The target was a Fur family ferric uptake regulator from Halobacteroidaceae, possibly one domain of the full protein: MALKTEKDSKVRGIISDIRWQTDLHLTSQRKVILETLIENSDQHLSVDDIYSLIKEKNDFIGLATIYRNLDLLEELGVVVKRNFDDKSAKYEFIFGDKLKHHHLICESCGKVMEIENFLPDGLKEEVMETKEFQITDYSLQIYGYCKECRSNS

The starting design was a minibinder of 73 residues: PSEEEKVELLLEEIKSNGLPGMPEKEAEDFVENMEADLKWAIRKGMFEPLFQHWLDILAKNFPSFKKFQEQYQ

This is the structural model for those sequences.
């Protein structure tokens, strides 16, 4: 019960982020497809896989609905189409799970460490209010001293 | 009939028969989505198998559409 409620809230948050960042119009069918993709984001799904998962909950979704919406989501960078074999294309949900491009760089030894996507609370809002600038993406290169080099200072 | 005409005929059939047991808002969403799917299928050159799939959905859930489905088998 509690895990389902928290998962549902997380899924809704991810969908909200997608809508905000891509300006995607959310239909009821598109919402179900997105929920399915997010809930199975650790897997590579064919159209038939997605259809089977959704059909358990909704008898009125068509195969074309899934094809059409996957085309759109791929265009928007929400999914990527992969062809692992000759049978059928698989789709992977990639929104918010991109390769991390933020680095901690030691000024002494040159060690490079990757960090998670890390944006201070309220930064987007502050930048909008003070500069009327909408942040869509960023990359952090942070310089300092690693544990070993910091200990020798 | 052309692919476009088949879509029009199907929409007319739905208008005539209705979608019994489906709330009005849900029915509007269903029809809008189906129409978008079929028009997309025409543009992609995938109309026939996707049209047949929609006929299957309709006939399975609304028996009044079985006769319409037979016309296009």

The site centered on target residues 60 to 71, where a loop bearing F60 and G62 led into a helix presenting L63, A64, T65, Y67, R68 and D71. Target Q29, Y51 and K55 lay nearby. The binder met this surface mainly with its second and third helices. All the structures and outcomes here came from computational prediction, and none was tested in the laboratory. Each round made a mutation in the best binder so far, the template, and was judged against it.

We begin with N to S at position 61, which was computed to be strongly unfavorable. Binder N61, on the third helix, had packed against target F60, and with serine the complex could no longer be modelled reliably. The shorter side chain may have covered too little of that aromatic ring.

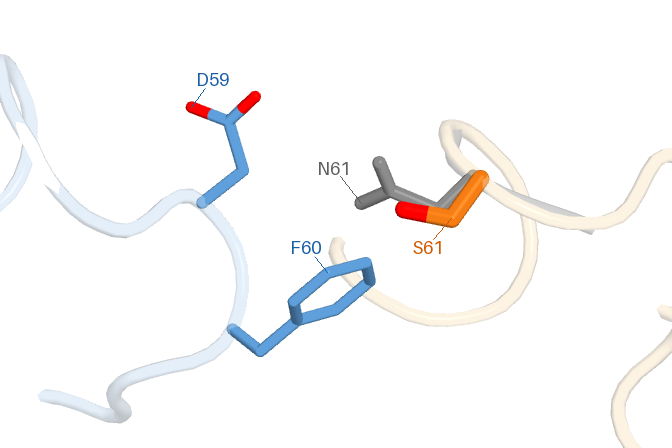
N to S at binder position 61, overlaid on the template's pose near target D59 and F60, with the old side chain gray, the new one orange and the target blue. Here and below, any dashes link polar atoms that lie close in one sampled model; some don't hold up in repeat predictions, and the text doesn't count them.

Round two tried D to W at position 37, and predicted affinity fell sharply. From the second helix, the aspartate had packed on target A64 and T65, hydrogen bonded to the side chain and backbone of T65, and formed a salt bridge with R68. The variant had no dependable placement, probably because a bulky, neutral indole could not replace a compact carboxylate.

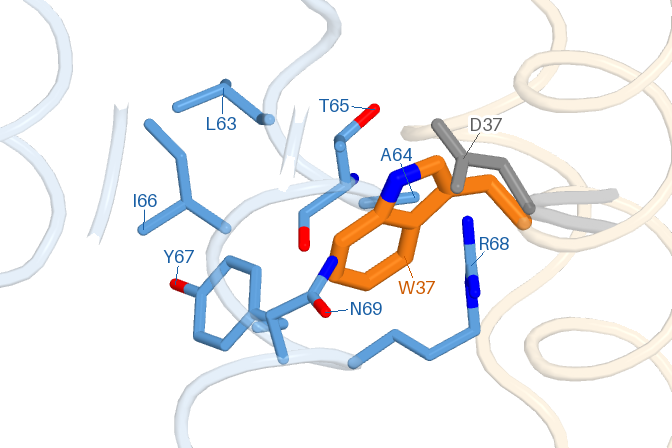
D to W at position 37, overlaid on the template's pose beside target L63 through N69.

Next came P to I at position 49, which was superior by the score. Neither residue kept steady contact with the target, and binder I57 even lost its packing on target F60, so the contacts did not explain the gain. Proline lacks a backbone amide hydrogen, and removing it may have favored the third helix. I49 entered the template.

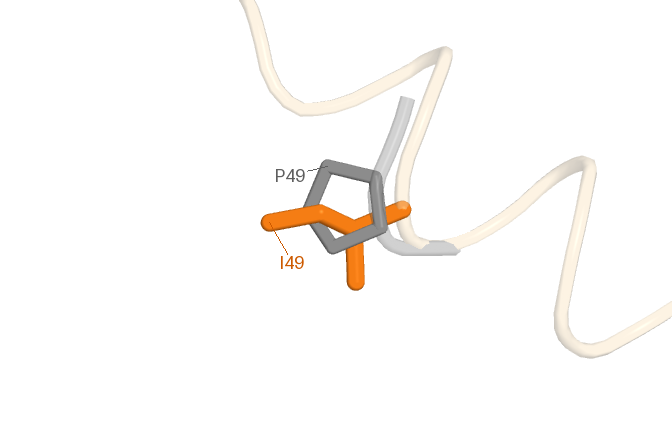
P to I at position 49, with no target residue near enough to draw.

In round four, N to F at position 33 was predicted to diminish binding greatly. This asparagine on the second helix had rested against target Q29 while hydrogen bonding to T65 and R68. Phenylalanine brought a large ring with no polar group to make those bonds, which may be why the binder's position became uncertain.

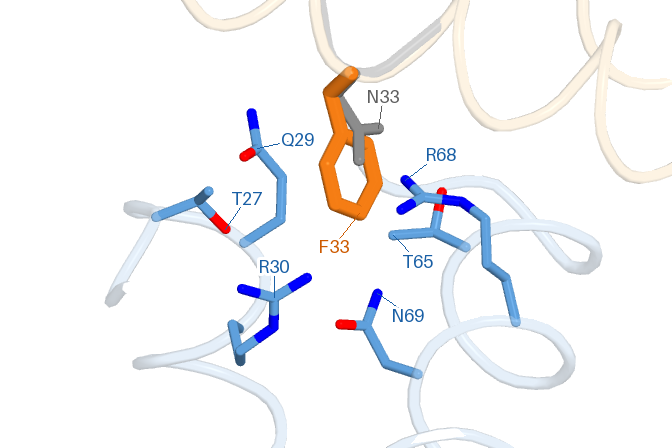
N to F at position 33, overlaid on the template's pose near target Q29, T65 and R68.

With F to V at position 62, predicted affinity fell. Binder F62, in the loop after the third helix, had packed against target F60, whereas valine made no lasting contact. Binder W40 picked up packing on target D71, but that apparently did not make up for losing the meeting of aromatic rings.

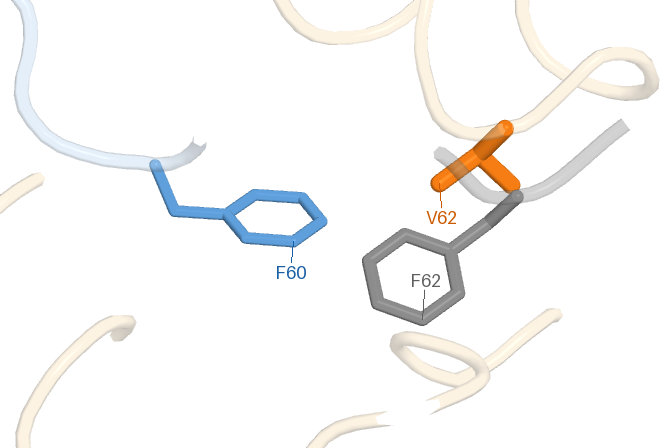
F to V at binder position 62, beside target F60.

Round six, A to G at position 36, was far inferior by the score and yielded no trustworthy binding geometry. The alanine had only grazed target R68, so lost contact seemed too small an explanation. Glycine makes helices more flexible, and here it may have unsettled the turn between binder N33 and D37.

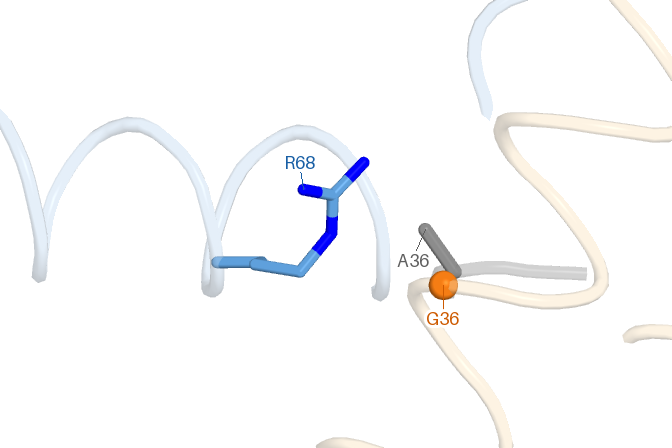
A to G at position 36, beside target R68.

D to W at position 37 returned in round seven, now alongside I49, and was computed to be highly unfavorable. Once more there was no reliable complex without the aspartate that had joined target T65 and R68. The change in the third helix had not made tryptophan tolerable here.

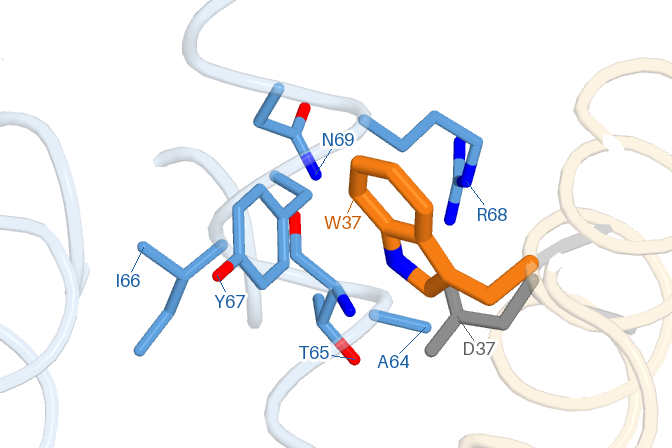
D to W at position 37, overlaid on the template's pose beside target A64 through N69.

Round eight made N to H at position 33, and predicted affinity dropped steeply. The arrangement of the two proteins became doubtful. Histidine can form hydrogen bonds, but its ring holds the polar atoms differently from an amide, and it presumably could not reproduce the links to target T65 and R68.

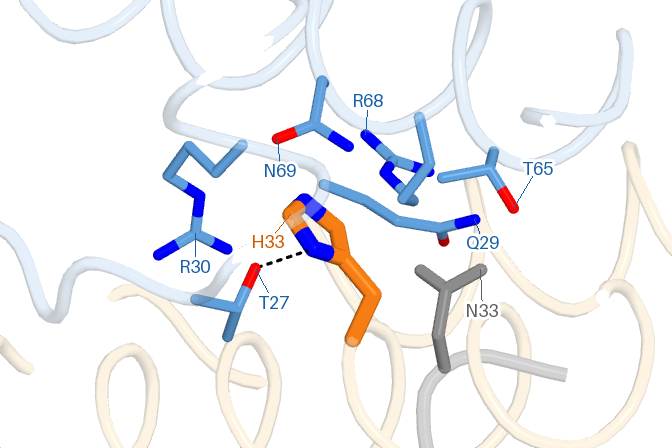
N to H at position 33, with target Q29, T65 and R68 among its neighbors.

One turn earlier on that helix, D to N at position 29 was predicted to diminish binding severely. Binder D29 had hydrogen bonded through its backbone to target Q29, and the variant could not be placed with any certainty. Asparagine keeps the backbone and nearly the same shape, so that bond alone did not explain the loss. The missing negative charge may have mattered.

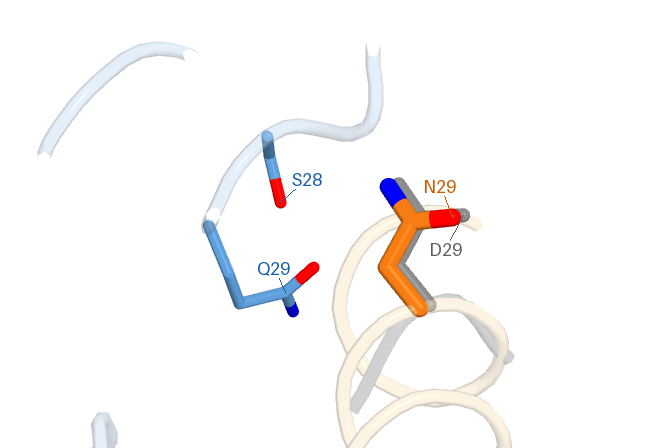
D to N at position 29, overlaid on the template's pose near target S28 and Q29.

Round ten tried D to S at position 29, which was inferior by the score. The backbone hydrogen bond disappeared, and serine merely brushed target S28 and Q29. Both neutral replacements thus pointed to a preference for the carboxylate, although the contacts did not show why serine cost less than asparagine.

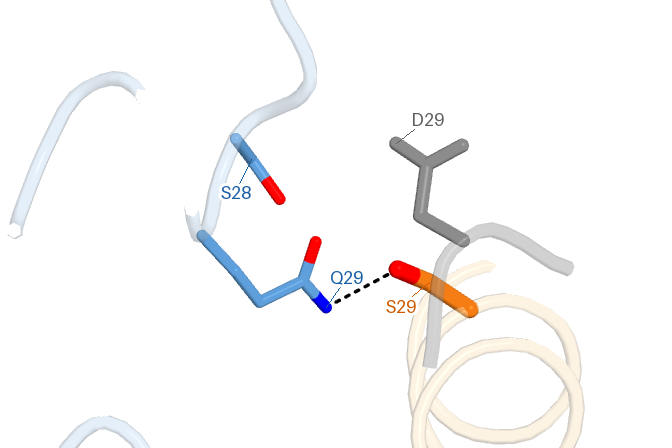
D to S at position 29, beside target S28 and Q29.

On the third helix, K to W at position 60 was computed to be unfavorable. Binder K60 had sat close to target K55, a pairing of like charges. Tryptophan removed that pairing but found no steady contact of its own. The contacts left the decline unexplained, though a large hydrophobic group without a partner may have been a liability.

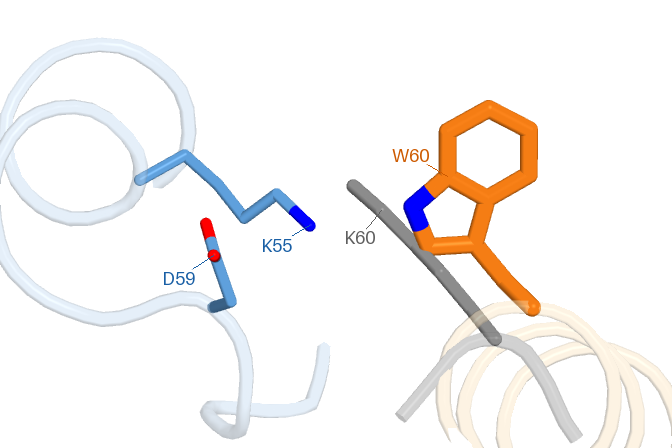
K to W at binder position 60, near target K55 and D59.

In round twelve, A to E at position 36 was predicted to boost binding. Where alanine had scarcely reached target R68, glutamate formed a salt bridge with it, joining binder D37 around the same arginine. Unlike glycine, glutamate also sits comfortably in a helix, so it probably added attraction without loosening the structure. The template now carried I49 and E36.

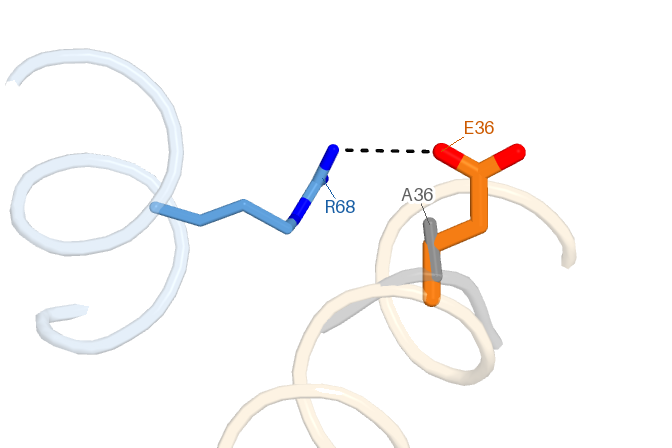
A to E at position 36, beside target R68.

Then came N to D at position 33, and predicted affinity fell a long way. No credible complex remained to inspect. Aspartate matches asparagine in size but gives up the amide's ability to donate a hydrogen bond, which target T65 may have required. It could also have crowded negative charge beside binder E36 and D37.

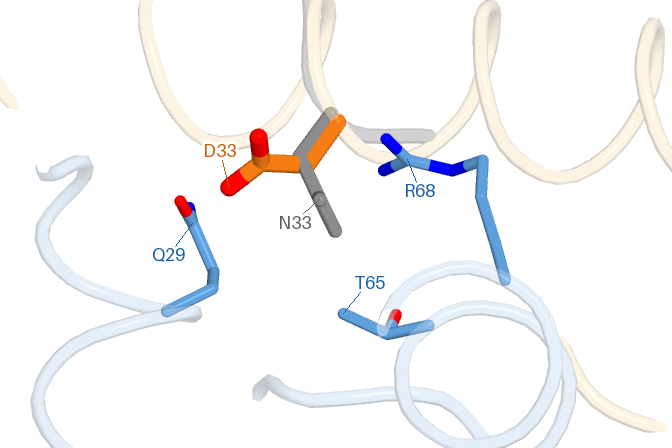
N to D at position 33, overlaid on the template's pose near target Q29, T65 and R68.

Round fourteen, W to F at position 54, was markedly inferior by the score. On the third helix, tryptophan had lain against target G62, where the lack of a side chain leaves room for a flat ring. Phenylalanine packed on A64 instead. Binder N33 traded its hydrogen bonds to T65 and R68 for one to Q29, and D37 lost its bond to the T65 backbone. New packing by binder W40 and I57 did not compensate, suggesting that the smaller, nonpolar ring had disturbed the polar network next door.

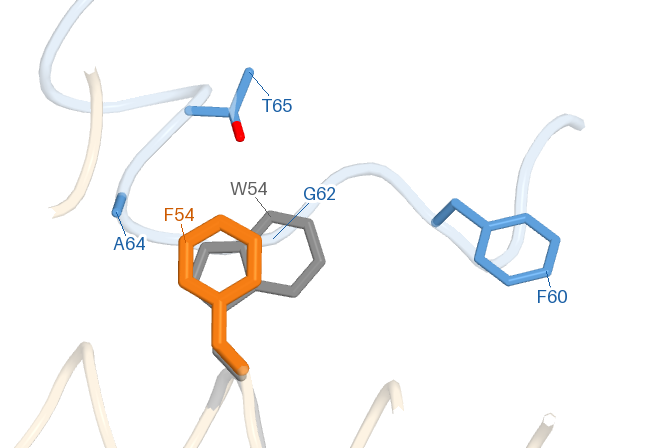
W to F at position 54, among target F60, G62, A64 and T65.

The neighboring mutation, H to N at position 53, was computed to be strongly favorable. In this template, histidine had only packed against target L63. Asparagine kept that packing and hydrogen bonded to target Y51 and the L63 backbone, while binder W40 gained contact with target D71. The small amide seemed to reach polar partners that the ring had not held steadily. N53 was carried forward with I49 and E36.

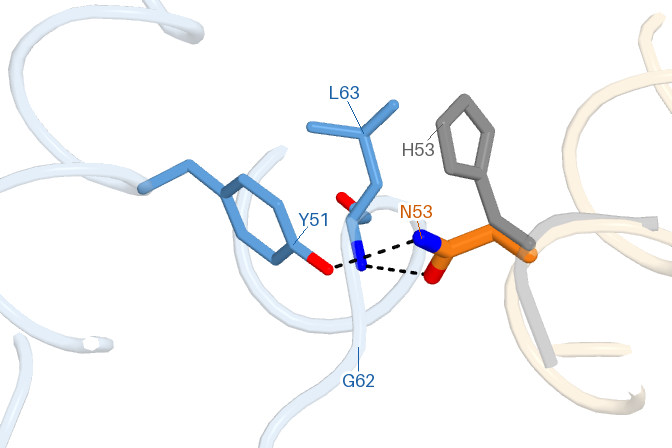
H to N at position 53, near target Y51, G62 and L63.

With W to Y at position 54, predicted affinity was essentially unchanged. Tyrosine gave up the packing on target G62 but hydrogen bonded to T65, and binder I57 regained contact with target F60. Its hydroxyl may have supplied the compensation that phenylalanine lacked, although the two were tested on different templates. W54 stayed.

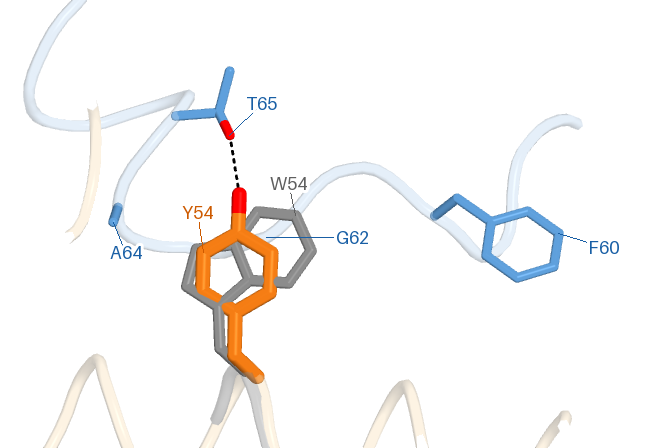
W to Y at position 54, among target F60, G62, A64 and T65.

Round seventeen introduced L to W at position 50, which was predicted to diminish binding substantially. This leucine on the third helix had nestled against target L63, A64 and Y67. Tryptophan made only glancing contact with A64, and binder W54 came away from G62. Despite a new hydrogen bond from binder W40 to target D71 and packing of I57 on F60, the indole appeared too large for this hydrophobic patch.

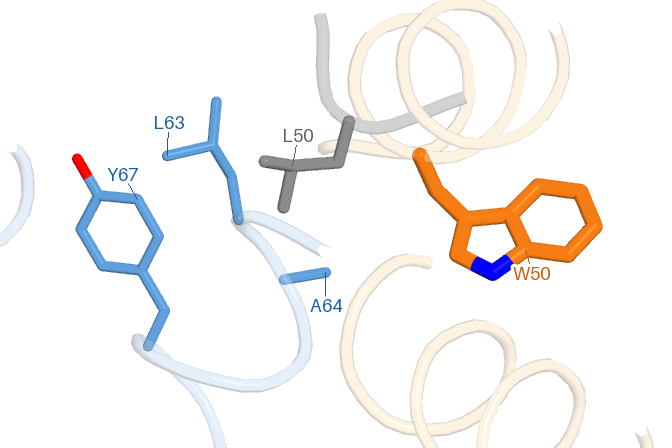
L to W at position 50, beside target L63, A64 and Y67.

N to H at position 33 was tried on the updated template, and it was far inferior by the score. This time the contacts could be read: histidine still packed on target Q29, but the hydrogen bonds to T65 and R68 were gone. Added packing of binder W54 and I57 on target F60 evidently could not replace them.

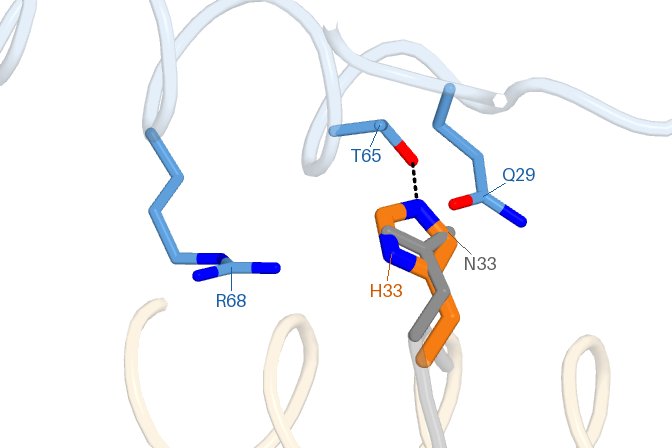
N to H at position 33, beside target Q29, T65 and R68.

In round nineteen, N to Q at position 33 was computed to be unfavorable. Glutamine also kept the packing on target Q29 and lost the bonds to T65 and R68. It has the same amide on a longer arm, so reach seemed to matter as well as chemistry.

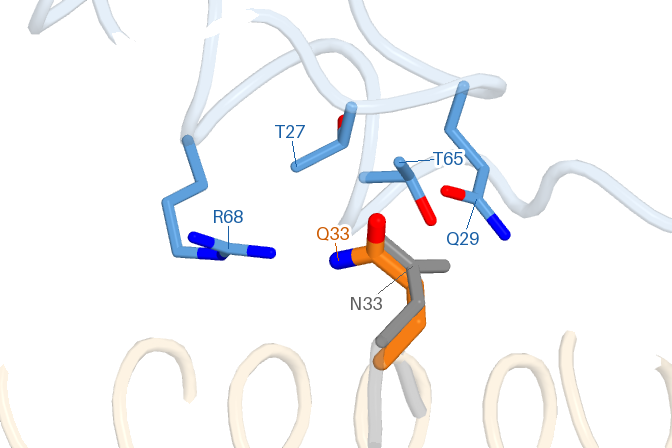
N to Q at position 33, near target T27, Q29, T65 and R68.

The best design overall was the template from round fifteen, combining P to I at position 49, A to E at position 36 and H to N at position 53. It was far superior to the start by the score, and its interface was predicted with confidence.

Its sequence was: PSEEEKVELLLEEIKSNGLPGMPEKEAEDFVENMEEDLKWAIRKGMFEILFQNWLDILAKNFPSFKKFQEQYQ

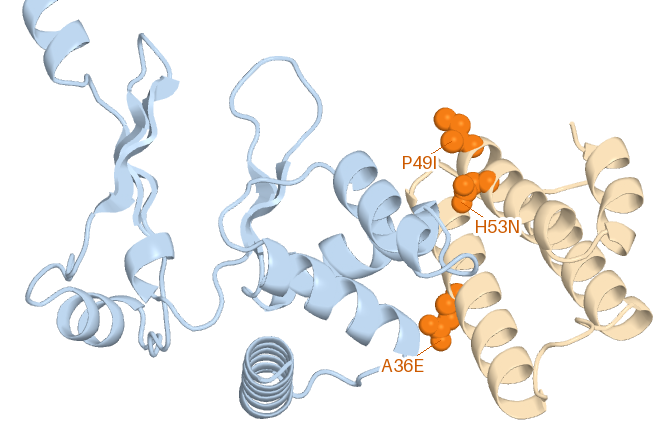
The final complex, with the target pale blue, the binder pale orange and the side chains that differ from the start as orange spheres.

So what did this target want? The predictions favored a closely fitted polar face on the binder's second helix, built around target T65 and R68. That meant asparagine at position 33, aspartate at 37 and glutamate at 36, with aspartate at 29 facing target S28 and Q29. Binder W40, K44 and M46 extended the interface over target Y67 and D71, though they were never varied.

On the third helix, the predictions favored leucine at 50 against target L63, A64 and Y67, and a small amide at 53 for Y51 and the L63 backbone. Position 54 suited an aromatic residue able to hydrogen bond, either tryptophan or tyrosine, and isoleucine was preferred to proline at 49. Target F60 was best covered by keeping binder N61 and F62, with M22 and F30 also packing there.

The predictions argued against tryptophan at binder positions 37, 50 and 60, glycine at 36, phenylalanine at 54, and smaller side chains at 61 and 62. They also disfavored every replacement tried at 29 and 33, even those that looked most conservative.